The target is a DUF3299 domain-containing protein from Vibrionaceae.

Target sequence: MDPFVRFSSMQKYDLYNIMNYIEDKNNPELKTNYEIAIQRFSDSNIDILKLIEQRLEIAKQRNSAQNSINKSLIGKTGRLPGYIVPLEMDGMLVTQFLLVPTAGACVHTPPPPANQIVLVTPKEGIELISLYTPVWIEGELSAGNSKSDVQLSDGIAEVDTAYTMLATSVELYN

Starting binder sequence: MSKKSEMFFIFIDYKNGKVKLDEVLDELVELYEEVLGEPPLSEEQLVEDLAEWLFNHWIPFFEIK

All structures and outcomes here are computed predictions, not laboratory measurements.

## Design 1: I12Q+W58A

Q: Binder I12 touches target Y83, while binder W58 sits among target L80, P81, L99 to P101 and Q116 to V118. What does I12Q+W58A do?

A: Predicted binding is weaker, so the parent sequence stays, as it does after any loss. No reliable complex emerges. Alanine probably leaves the tryptophan's hydrophobic pocket empty, though I12Q may contribute.

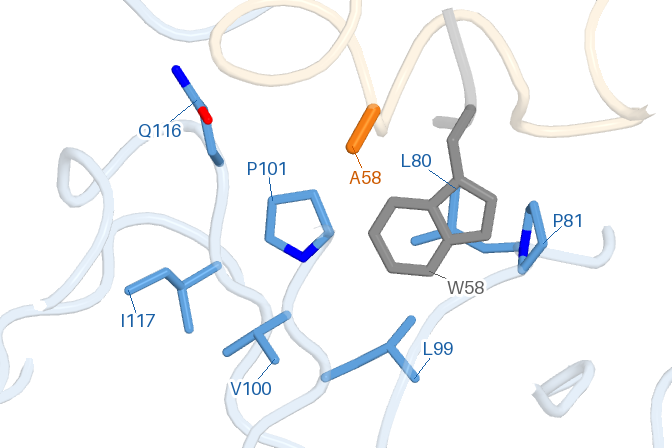
W58A is shown with the old side chain gray, the new one orange, and target residues including L80, L99 and Q116 blue. These views use one predicted model apiece and draw its polar contacts as dashes; only those that persist from model to model count as bonds in the text.

## Design 2: F62G+E63D

Q: In the binder's tail, F62 nestles against target L73, L80, L141 and M165, and E63 forms a salt bridge and backbone pairing with target R79. How does F62G+E63D fare?

A: Predicted binding is far weaker, and the binder's placement is uncertain. Glycine likely vacates the hydrophobic site, while the shorter aspartate may reach R79 poorly.

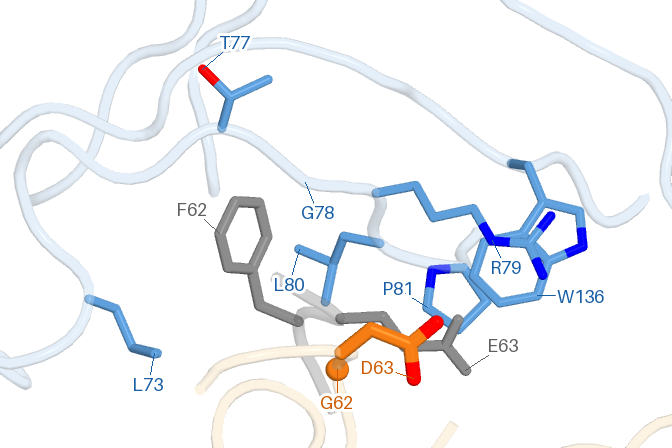
F62G+E63D is overlaid on the parent pose near target L73, R79 and L80.

## Design 3: E44K+L54I

Q: On binder helix 3, E44 has no lasting target contact and L54 only grazes target P101. What follows from E44K+L54I?

A: Predicted binding is stronger, and both substitutions enter the parent sequence. K44 meets target E23, while I54 still grazes P101. Binder L36, Q45 and W53 gain contacts with target R62, L56 and N63, respectively. A positive charge near E23 plausibly helps, though its effect is not isolated.

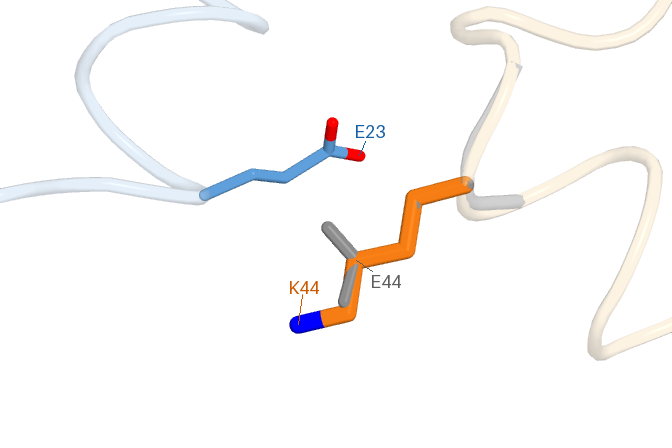
E44K appears beside target E23, with the old binder overlaid on the new pose.

## Design 4: F8Y+I12M

Q: On binder helix 1, F8 rests on target P81, and I12 on target Y83 and P134. What does F8Y+I12M change?

A: The pair gives stronger predicted binding and is carried forward. Y8 keeps P81 and hydrogen-bonds to the target's P101 backbone, while M12 keeps only Y83. The hydroxyl may help by adding a polar anchor without sacrificing ring packing, but M12 could also matter.

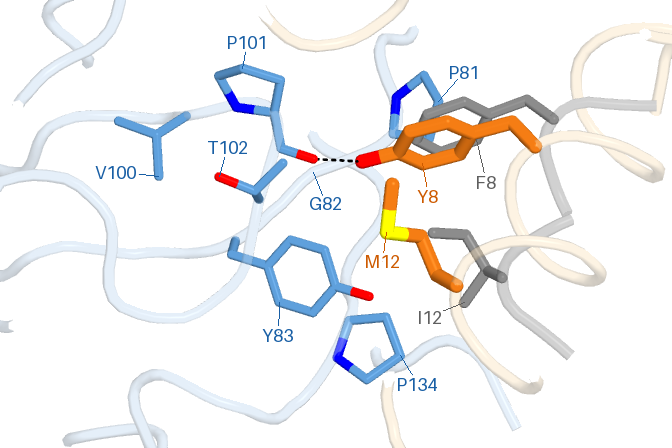
F8Y+I12M is shown with target P81, Y83 and P101.

## Design 5: N56I+F62D

Q: Binder N56, on helix 3, touches target A65 and hydrogen-bonds to target Q116 and the N63 backbone. Binder F62 occupies its hydrophobic site. What happens with N56I+F62D?

A: Predicted binding is much weaker, with no dependable pose. Burying aspartate among nonpolar residues is probably costly, and isoleucine's side chain cannot hydrogen-bond.

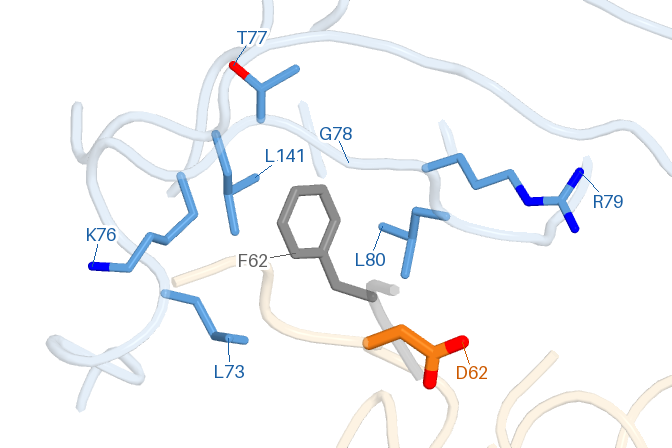
F62D is overlaid on the parent pose among target L73, L80 and L141.

## Design 6: E38G+K44E

Q: Binder loop residue E38 forms salt bridges with target R55 and R62, although target D2 is close. Binder K44 touches target E23. How does E38G+K44E compare?

A: Predicted binding is weaker. Neither new residue holds a target contact, though binder D49 gains a salt bridge to R55. Losing complementary charges at both sites is the likely cause.

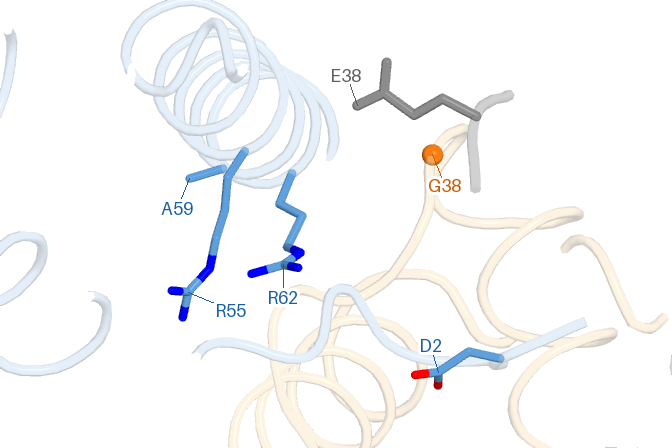
E38G is shown with target D2, R55 and R62.

## Design 7: E38Q+E63W

Q: Binder E38 pairs with target R55 and R62, and binder E63 with target R79. What does E38Q+E63W bring?

A: It brings far weaker predicted binding. Q38 hydrogen-bonds to R55 but forms no salt bridges. W63 takes the site normally held by binder F62, and binder I64 now pairs with R79. The tail appears to slip by one residue, which may compound the lost charge pairs.

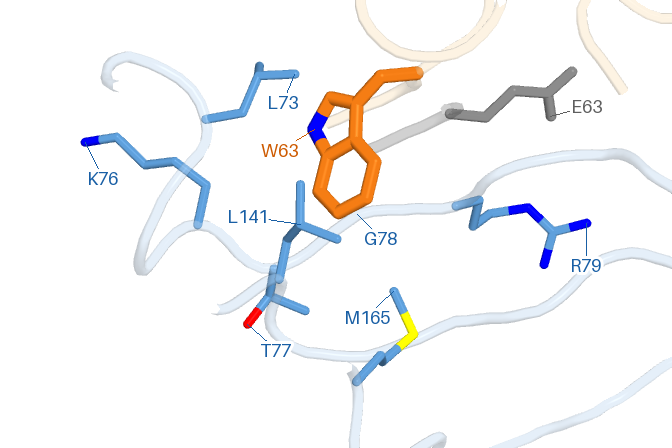
E63W appears near target L73, R79 and L141, with the old binder overlaid on the new pose.

## Design 8: W58M+F62H

Q: Binder W58 and F62 fill neighboring sites that share target L80. What is the effect of W58M+F62H?

A: Predicted binding is far weaker, and the binder cannot be placed reliably. Methionine lacks the indole's bulk and its NH for bonding to the target's P81 backbone, and histidine is more polar than phenylalanine. Either could be responsible.

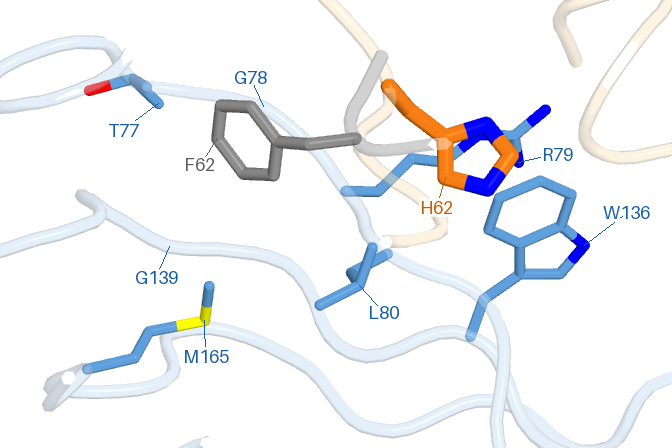
F62H is overlaid on the parent pose near target G78, L80 and M165.

## Design 9: L36A+S42P

Q: The backbone of binder L36, on helix 2, hydrogen-bonds to target R62. Binder loop residue S42 touches target M19 and hydrogen-bonds to target E23. How does L36A+S42P do?

A: Much weaker binding is predicted. Both positions disengage, and binder L41 loses target F4. Proline cannot donate a hydrogen bond and may reshape the loop, though L36A could share the blame.

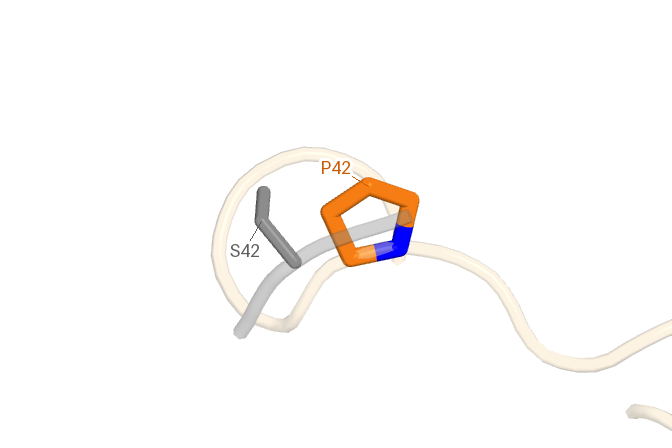
S42P is shown with the old binder overlaid on the new pose and no target residue close enough to draw.

## Design 10: Y8W+W58Y

Q: Binder Y8 hydrogen-bonds to the target's P101 backbone, and binder W58 reaches target I117 and V118. What comes of Y8W+W58Y?

A: Predicted binding is far weaker. W8 spreads over target P81 to Y83 and P134 but loses the hydrogen bond. Y58 keeps its position's hydrogen bonds yet misses I117 and V118. Ring shape and donor placement seem to matter beyond aromatic character.

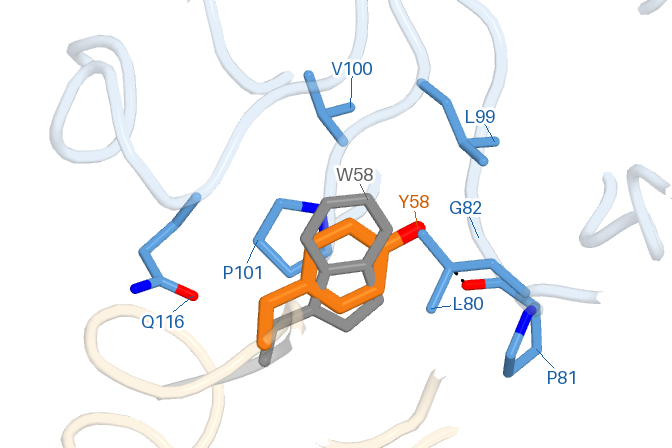
W58Y is shown among target L80, P81, L99 and Q116.

## Design 11: E52D+N56D

Q: On binder helix 3, E52 lies against target N63, and N56 hydrogen-bonds to that residue's backbone. What does E52D+N56D do?

A: It leaves predicted binding much weaker. D52 loses contact, and D56 keeps only its backbone bond to target Q116. Aspartate is probably too short at 52, and at 56 it lacks the amide that can donate to a backbone carbonyl.

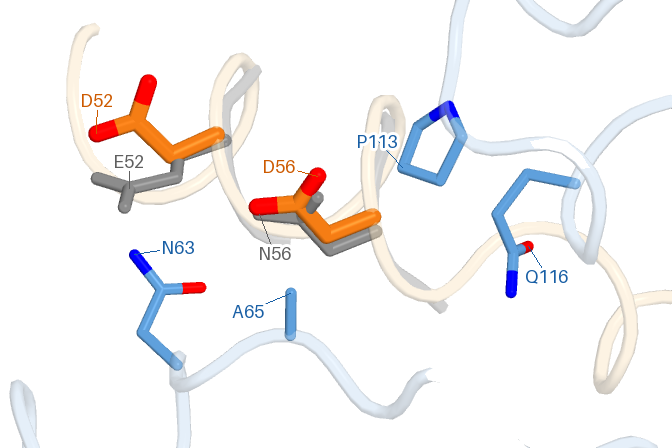
E52D+N56D is shown with target N63, A65 and Q116.

## Design 12: Y8E+N56Y

Q: Binder Y8 lies on target P81, and binder N56 fits beside target N63, A65 and Q116. How does Y8E+N56Y fare?

A: Predicted binding is far weaker, without a trustworthy pose. Glutamate probably suits the proline surface poorly, and tyrosine may crowd the asparagine's site.

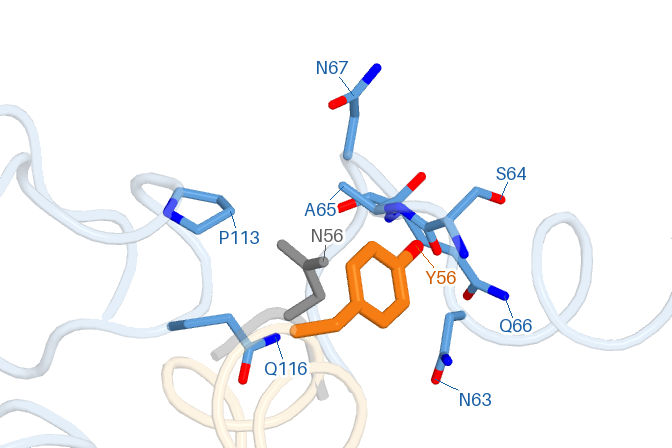
N56Y is overlaid on the parent pose near target N63, A65 and Q116.

## Design 13: M12F+I59N

Q: Binder M12 touches target Y83, and binder tail residue I59 leans on target Q116 and Y163. What follows from M12F+I59N?

A: Much weaker predicted binding follows, and the complex is ill defined. Asparagine may forfeit nonpolar packing against Y163, while a rigid ring may fit poorly at 12.

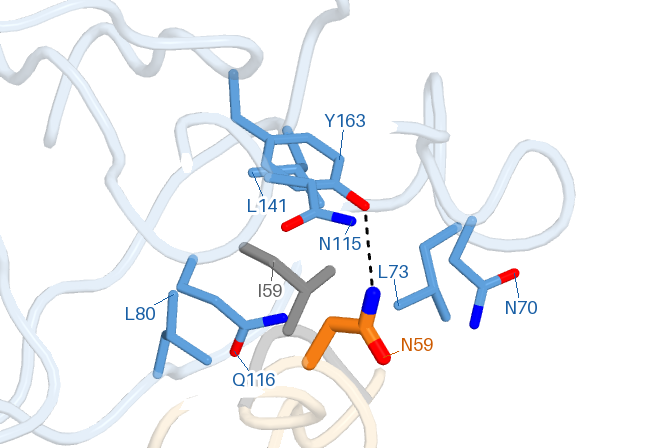
I59N is shown with target L73, Q116 and Y163.

## Design 14: L41V+H57Q

Q: In the binder's loops, L41 contacts target F4, M19, R55 and L56, and H57 hydrogen-bonds to the target backbone at N63 and S64. What happens with L41V+H57Q?

A: Predicted binding becomes far weaker. V41 makes no consistent contact, Q57 merely brushes target Q116, and binder L36 and E38 also lose contacts. Valine seems too short for this patch, and glutamine apparently cannot reproduce histidine's bonding geometry.

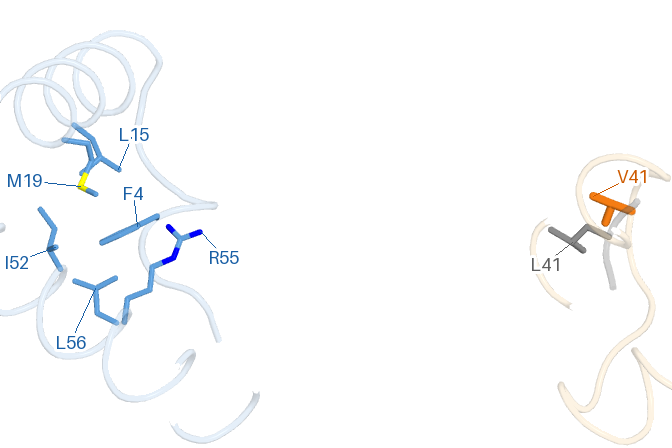
L41V is shown with target F4, M19, R55 and L56.

## Design 15: N16F+L36E

Q: Binder N16, on helix 1, hydrogen-bonds to target Y83, and the backbone of binder L36 to target R62. How does N16F+L36E compare?

A: Far weaker binding is predicted. F16 touches target Y83, A103 and Y132 without the hydrogen bond, E36 disengages, and binder W53 and F55 lose target N63 and P111, respectively. The added packing apparently cannot offset these losses.

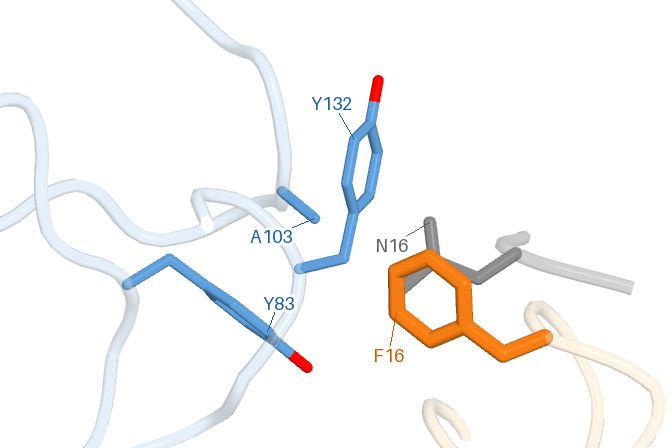
N16F is shown with target Y83, A103 and Y132.

## Design 16: Q45R+F61L

Q: Binder Q45, on helix 3, touches target L56, and binder tail residue F61 touches target P81. What does Q45R+F61L do?

A: Predicted binding is stronger, and both substitutions are kept. Each retains its partner, so the direct contacts do not explain the gain. Elsewhere, binder Y8 adds packing against target G82 and P101, and binder Y32 hydrogen-bonds to target R62, while binder L36 loses its bond to R62 and binder W53 leaves target N63.

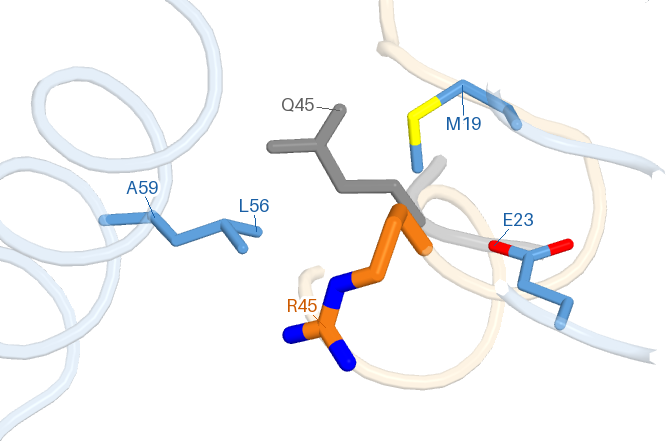
Q45R is shown with target M19, E23, L56 and A59.

## What the predictions favor

The best design carries F8Y+I12M+E44K+Q45R+L54I+F61L, and its predicted binding is far stronger than that of the start.

Final binder sequence: MSKKSEMYFIFMDYKNGKVKLDEVLDELVELYEEVLGEPPLSEKRLVEDLAEWIFNHWIPLFEIK

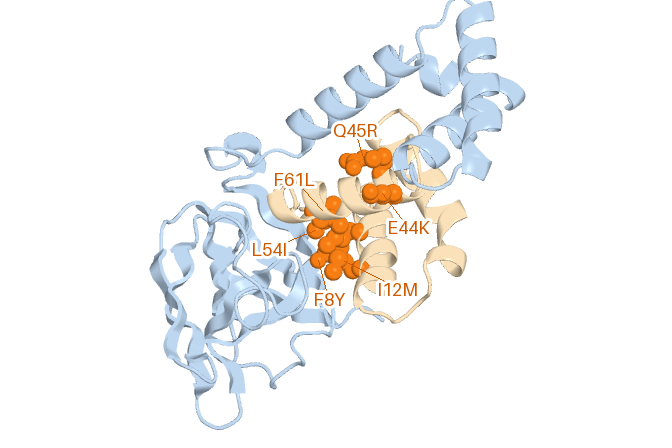
The final complex shows the target in pale blue, the binder in pale orange and the substituted side chains as orange spheres.

Because substitutions come in pairs, preferences at single positions are inferences. The predictions favor a binder tail with W58 and F62 filling the hydrophobic sites around target L80, I59 against target Y163, and E63 paired with target R79. Leucine is acceptable at binder position 61. On helix 1, they favor Y8 for packing and hydrogen bonding, with M12 and N16 beside target Y83.

Along the target's helices, the favored binder has leucine at 41, an acid at 38 facing target R55 and R62, and S42 and K44 facing target E23, with R45 alongside. Binder N56 and H57 supply hydrogen bonds to the target backbone.

The predictions disfavor smaller or more polar side chains at the hydrophobic anchors, broken charge pairs, and trading hydrogen bonds for bulk. Even conservative substitutions such as W58Y, L41V and N56D appear in designs with far weaker predicted binding.